Mutational analysis of a nanobody designed against an Mrr domain protein

The starting design is a 118-residue nanobody that sits across a helix and the neighbouring strands of its target, a restriction endonuclease type IV Mrr domain-containing protein from unclassified Acidobacteriota. All structures and effects on binding described here are computed, and none has been measured.

Target: MLTAAVIGTYGEVHATAWLRANGWRCYRNTQLPGATDIEAAAGTRSLLVQVKTAIWPNFPASLSGEEKRSIVARANRNQKEAWLAQLQINREGALVGSITWTKLN

Starting nanobody: QVQLVESGGGLVRPGGSLRLSCAASGSISRFDDLGWYRQAPGKQRELVARIVGGIVTIYADSVKGRFTISRDNAKNAVYLQMNSLKPEDTAVYYCNAEENTPDFIDYWGQGTQVTVSS

In silico complex, binder last:
Amino acid sequence: MLTAAVIGTYGEVHATAWLRANGWRCYRNTQLPGATDIEAAAGTRSLLVQVKTAIWPNFPASLSGEEKRSIVARANRNQKEAWLAQLQINREGALVGSITWTKLN
Amino acid sequence: QVQLVESGGGLVRPGGSLRLSCAASGSISRFDDLGWYRQAPGKQRELVARIVGGIVTIYADSVKGRFTISRDNAKNAVYLQMNSLKPEDTAVYYCNAEENTPDFIDYWGQGTQVTVSS
Repeated sequence: MLTAAVIGTYGEVHATAWLRANGWRCYRNTQLPGATDIEAAAGTRSLLVQVKTAIWPNFPASLSGEEKRSIVARANRNQKEAWLAQLQINREGALVGSITWTKLN
Repeated sequence: QVQLVESGGGLVRPGGSLRLSCAASGSISRFDDLGWYRQAPGKQRELVARIVGGIVTIYADSVKGRFTISRDNAKNAVYLQMNSLKPEDTAVYYCNAEENTPDFIDYWGQGTQVTVSS
């Protein structure tokens, strides 16, 4: 049985892999509580990304109102885009289906 | 502070194979995000293959099923096995490793030429 922490790590890695495959440079924030999961940049665009992951067939959570307000405020303050990535993995940590990307600001 | 040196490039016939190596002067084990890019004449540098978070690999669509990235921390190296080579794979191949920092500090090798020609 995967722990919540391990599930979150797989999700962040899959989202990072998608971003890199699509031309983004990425920083995974593994240190700061409450910080954005991934920061990414390509050209003039900069992203703050929050990741929500579930083990299939469970659905990944949405952001709470407070979580959404927090990331949007940080993104607006720094002239960045705020995004939510939602995805599912199997028991082996492999991506199931595709990542759902939602712009928040 | 980290130097990356590619090797293993050369001339090969279509359908052939090459194995590229990227050796690091500093410890490669501190990088969990590293891989290979290529640049053909007159084109933008493009991603070929990358290990992400130490556990996920990604490949450009044009090389999927033909190329394999791997790493060997004990030998302080990353590899690109290239099979079923096509003339379109002709390019200078670069190794890249990125520090996991907010300012996206990364390191590039000088590149190794791969030429696929009959």

Residues are numbered sequentially along each chain, without an antibody numbering scheme. In CDR2, Val52, Ile55, Val56 and Ile58 cover the target helix from Tyr10 to Ala21. In CDR3, Phe104 lies across the target's strand residues Arg25 to Tyr27 and Glu39 to Ala41. The nanobody's Asp32, Asp33, Glu98 and Asp106 form salt bridges with the target's Arg20, Arg25 and Arg28. Each variant is built on and compared with the parent, the best design up to that point.

1. Mutating glycine 53 to aspartate, valine 56 to alanine and phenylalanine 104 to leucine is expected to reduce affinity greatly. No reliable binding mode emerges. In the parent, Gly53 grazes the target's Val13 and Arg28, Val56 rests on its Val13 and His14, and Phe104 covers its strands. Shrinking two hydrophobic side chains probably costs buried surface, although no single mutation can be blamed.

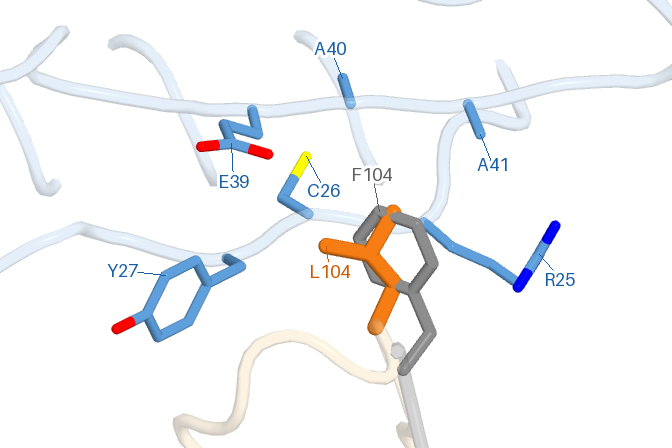
Phenylalanine 104 to leucine beside target Arg25 to Tyr27 and Glu39 to Ala41, with the old side chain gray, the new one orange and target residues blue. These views use one predicted model apiece and draw its polar contacts as dashes; a bond that most other predictions lack is treated as absent in the text.

2. Valine 56 to glutamate with isoleucine 105 to threonine is predicted to be strongly deleterious. The model cannot place this nanobody with confidence. Ile105 only brushes the target's Arg25 in the parent, whereas Val56 lies against its Val13 and His14. A charge on that largely nonpolar patch is the likelier cause, but the mutations are not separated.

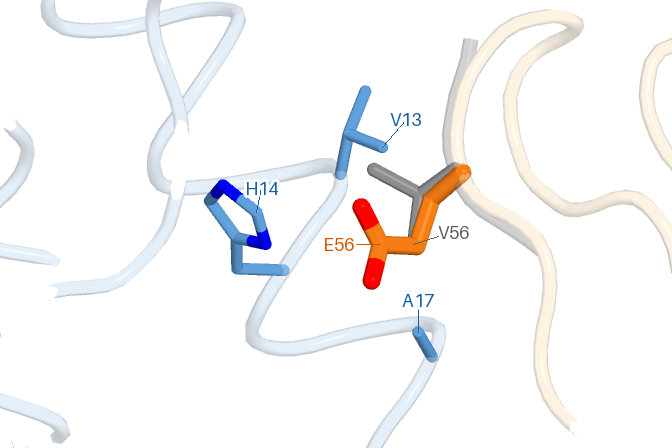
Valine 56 to glutamate near target Val13, His14 and Ala17.

3. Together, arginine 50 to serine, valine 52 to asparagine and asparagine 100 to serine are expected to enhance affinity. Arg50 had pressed against the target's Arg20, so serine plausibly relieves repulsion between like charges. Asn52 keeps the target's Val13 but leaves Thr16 and Ala17, while Ser100 retains only the hydrogen bond to the target's Arg28 backbone. The nanobody shifts: its Asp33 replaces Asp32 as the partner of Arg28, Ile55 leaves the helix, and framework Tyr37 meets the target's Ala17 and Arg20. The credit belongs to the set, which becomes the parent.

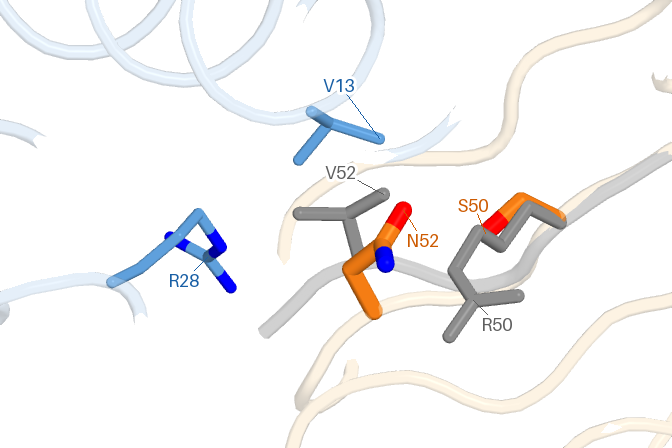
Valine 52 to asparagine and arginine 50 to serine near target Val13 and Arg28, with the old nanobody laid onto the new pose.

4. Aspartate 106 to proline is predicted to be neutral. In this parent, Asp106 touches the target's Arg25 without a salt bridge, and proline does the same, suggesting that the charge is dispensable here. The nanobody's Tyr37 and Phe104 lose contact with target Ala17 and Cys26, respectively. The parent is retained.

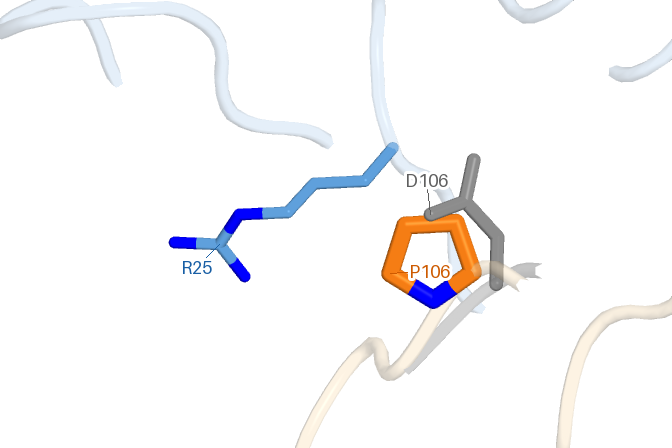
Aspartate 106 to proline beside target Arg25.

5. A large drop in affinity is expected for serine 50 to tyrosine. Serine only just reaches the target's Val13, and with tyrosine no dependable complex is modelled. Since the shifted pose arose when a long arginine was removed here, it may leave no room for a bulky side chain.

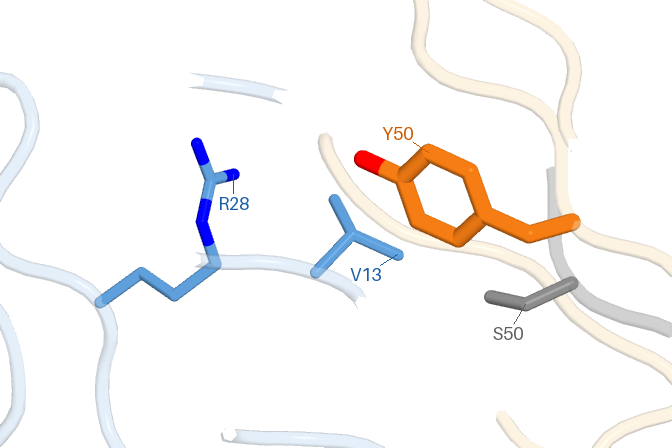
Serine 50 to tyrosine near target Val13 and Arg28.

6. Isoleucine 58 to valine is predicted to be highly deleterious. Both side chains contact the target's Tyr10, Val13 and His14, and the nanobody's Arg45 even gains a contact with target Ala21. The contacts do not explain the loss, though valine, one carbon smaller, may fill the site less well.

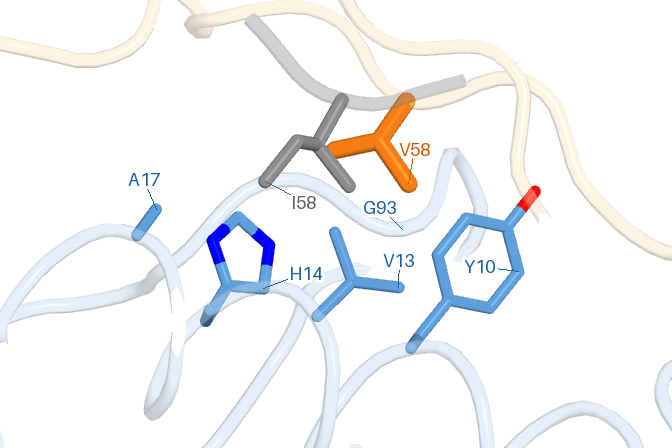
Isoleucine 58 to valine among target Tyr10, Val13, His14, Ala17 and Gly93.

7. The combination of aspartate 33 to asparagine, asparagine 96 to lysine and proline 102 to asparagine is expected to reduce affinity sharply. Its placement on the target is uncertain. The variant removes the charge with which Asp33 bridges the target's Arg20 and Arg28, adds a positive charge where Asn96 skims Arg20, and replaces the proline resting on target Tyr27. Any of these could contribute.

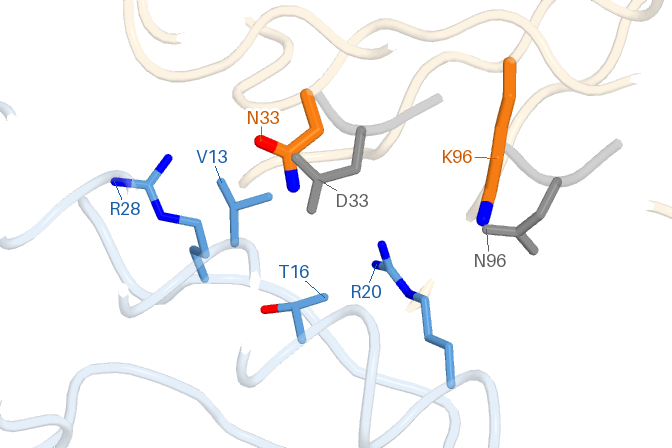
Aspartate 33 to asparagine and asparagine 96 to lysine near target Val13, Thr16, Arg20 and Arg28.

8. Valine 56 to proline is predicted to be deleterious. Valine spans the target's Thr9, Tyr10 and Val13, whereas proline reaches only Tyr10. The nanobody's Ile55 returns to the helix and its Arg45 meets target Ala21, but its Tyr37 loses target Arg20. In line with the earlier alanine and glutamate variants, valine appears well matched to this patch.

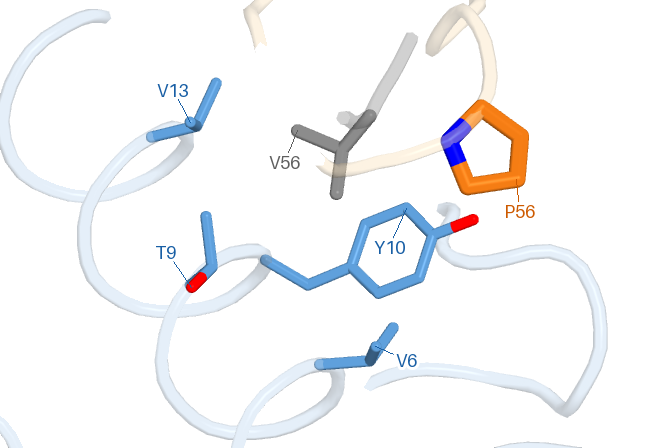
Valine 56 to proline near target Val6, Thr9, Tyr10 and Val13.

9. Lower affinity is expected with proline 102 to leucine. Leucine still lies against the target's Tyr27, and the nanobody's Asp32 gains a hydrogen bond to target Thr30, so lost contacts are not the explanation. Proline may help by restraining the CDR3 backbone.

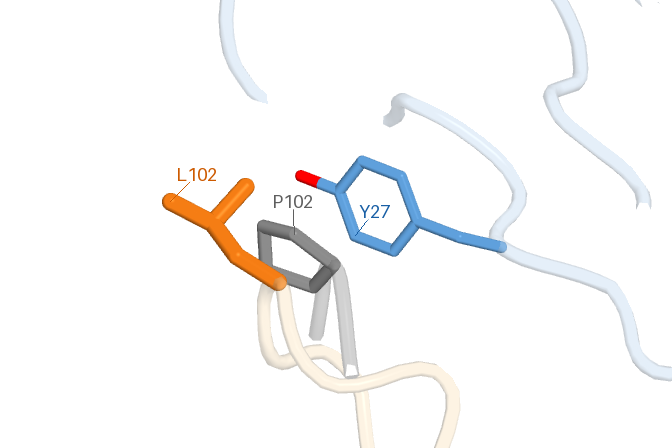
Proline 102 to leucine beside target Tyr27.

10. Serine 100 to asparagine, a reversion, is predicted to be beneficial. Asparagine keeps the hydrogen bond to the target's Arg28 backbone and, being larger, also rests against Tyr27 and Arg28. The nanobody's Asp32 regains its salt bridge with that arginine. This suggests that the gain in variant 3 came from the CDR2 mutations. The variant becomes the parent.

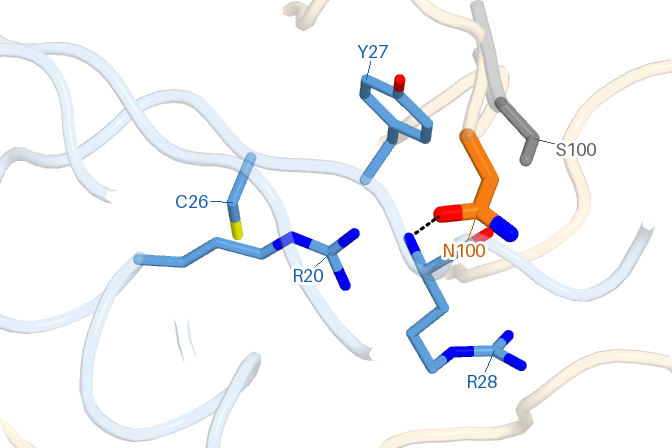
Serine 100 to asparagine near target Arg20, Cys26, Tyr27 and Arg28.

11. Isoleucine 58 to leucine with glutamate 98 to aspartate is expected to enhance affinity. Leu58 contacts the same target residues, Tyr10, Val13 and His14, and Asp98 preserves the salt bridge to target Arg20, while the nanobody's Asn100 loses target Tyr27. These contacts do not account for the gain, which may reflect a better fit of either side chain. Both mutations are carried forward.

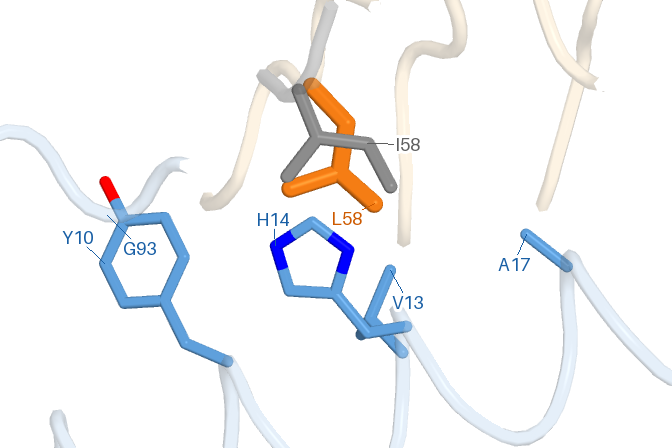
Isoleucine 58 to leucine among target Tyr10, Val13, His14, Ala17 and Gly93.

12. Changing aspartate 98 to glutamate, threonine 101 to serine and phenylalanine 104 to tyrosine is predicted to be strongly deleterious. Glu98 keeps its bridge to the target's Arg20 and adds a hydrogen bond to the Cys26 backbone, Ser101 remains peripheral, and Tyr104 covers the same strand residues. The nanobody's Asn100 regains target Tyr27, but its Arg45 loses a hydrogen bond to the target's Ala21 backbone. Burying the tyrosine hydroxyl could be costly, although the contacts identify no clear cause.

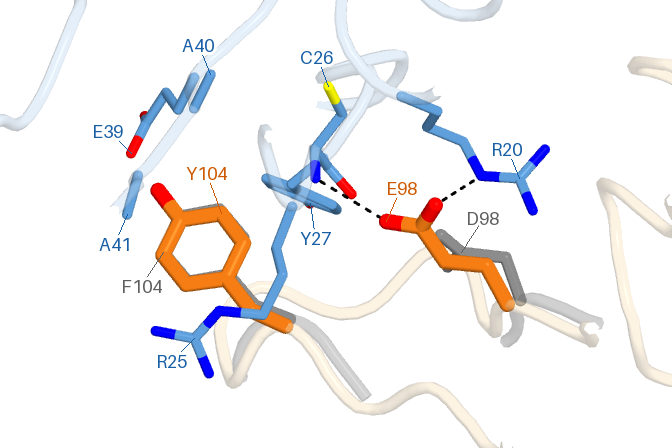
Phenylalanine 104 to tyrosine and aspartate 98 to glutamate near target Arg20, Arg25 to Tyr27 and Glu39 to Ala41.

13. Asparagine 96 to aspartate is expected to reduce affinity markedly. An acid near the target's Arg20 might seem attractive, but Asp96 makes no lasting target contact. The nanobody's Ile55 gains target Tyr10, while its Asp33, Arg45 and Leu47 lose their links to target Arg28, Ala21 and Ala17, respectively. Together with the earlier lysine variant, this suggests that the position suits an uncharged residue.

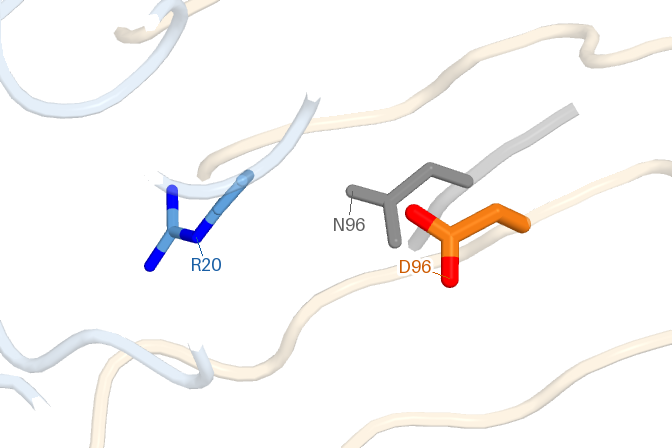
Asparagine 96 to aspartate near target Arg20.

14. For threonine 101 to glycine, the predicted effect is beneficial. Threonine makes only glancing contact with the target's Cys26 and Tyr27, and glycine only with Tyr27. However, the neighbouring Asn100 gains a hydrogen bond to target Arg20 and recovers Tyr27, so glycine's backbone freedom may let the loop settle. The nanobody's Arg45 trades its hydrogen bond to target Ala21 for simple packing. This variant is the new parent.

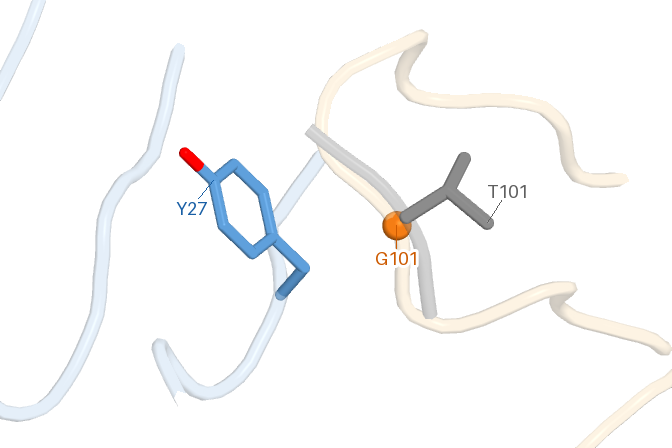
Threonine 101 to glycine beside target Tyr27.

15. Tyrosine 59 to methionine is expected to reduce affinity substantially. Tyrosine only grazes the target's Ala94, and methionine has no stable target contact, yet the whole nanobody moves. Its Ile55 and Leu58 gain helix contacts, but its Asp33 loses target Arg28, and its Tyr37 and Arg45 leave target Ala21. Tyr59 may act indirectly by supporting the nanobody's own structure.

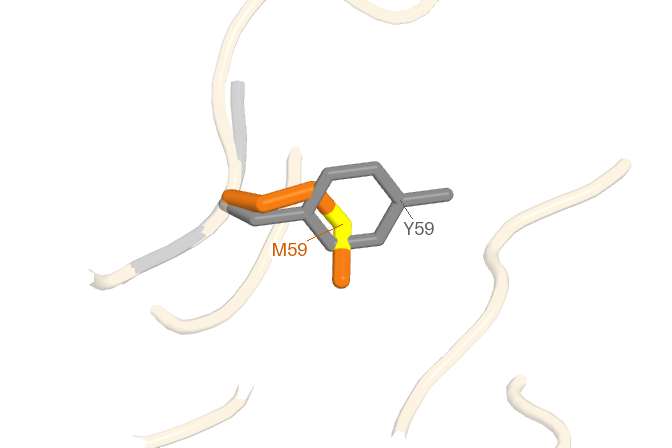
Tyrosine 59 to methionine, with the old nanobody laid onto the new pose and no target residue close enough to draw.

16. Aspartate 33 to tryptophan with phenylalanine 104 to tyrosine is predicted to be severely deleterious. Trp33 contacts the target's Val13, Ala17 and Arg20 but cannot form the salt bridges to Arg20 and Arg28, and Tyr104 misses target Glu39. The nanobody's Tyr37 and Arg45 lose target Ala21, and its Leu58 loses target Tyr10. The lost charge is a plausible cause, but neither mutation is tested alone.

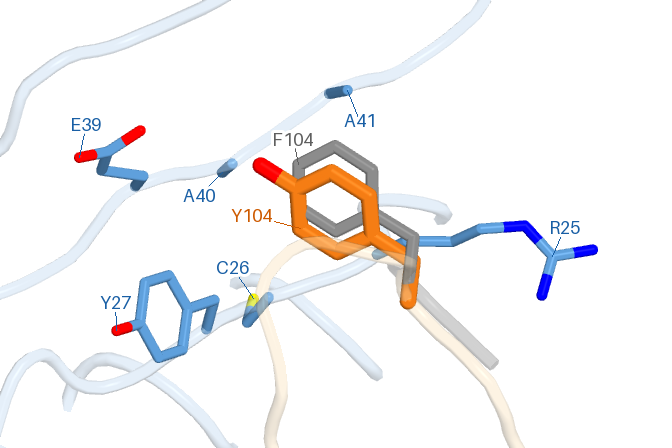
Phenylalanine 104 to tyrosine beside target Arg25 to Tyr27 and Glu39 to Ala41.

The best design is variant 14, which has a confidently modelled interface and is expected to bind far better than the start. It differs from the start by Ser50, Asn52, Leu58, Asp98 and Gly101.

Final nanobody: QVQLVESGGGLVRPGGSLRLSCAASGSISRFDDLGWYRQAPGKQRELVASINGGIVTLYADSVKGRFTISRDNAKNAVYLQMNSLKPEDTAVYYCNADENGPDFIDYWGQGTQVTVSS

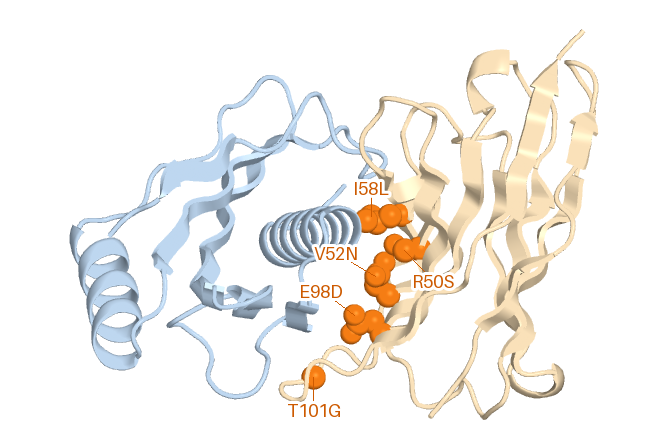
The final complex, with the target pale blue, the nanobody pale orange and side chains that differ from the start as orange spheres.

The predictions favor a binder that meets the target's Arg20 and Arg28 with acidic and polar groups, here Asp33, Asp98 and Asn100. On the target helix, they favor aliphatic side chains, Val56 and Leu58, around Tyr10, Val13 and His14, with a small residue at nanobody position 50 and framework Tyr37, Arg45 and Leu47 covering target Ala17 and Ala21. On the strands, they favor the nanobody's Phe104 as a broad nonpolar contact and its Pro102 against target Tyr27, preceded by a flexible Gly101.

In the nanobody, the predictions disfavor bulk at position 50, a smaller side chain at 58, an acid at 96, and the tested replacements of Val56, Tyr59 and Pro102. Positive charge near the target's Arg20 and replacement of the nanobody's Asp33 or Phe104 also look unfavorable, although that evidence comes only from combined mutations.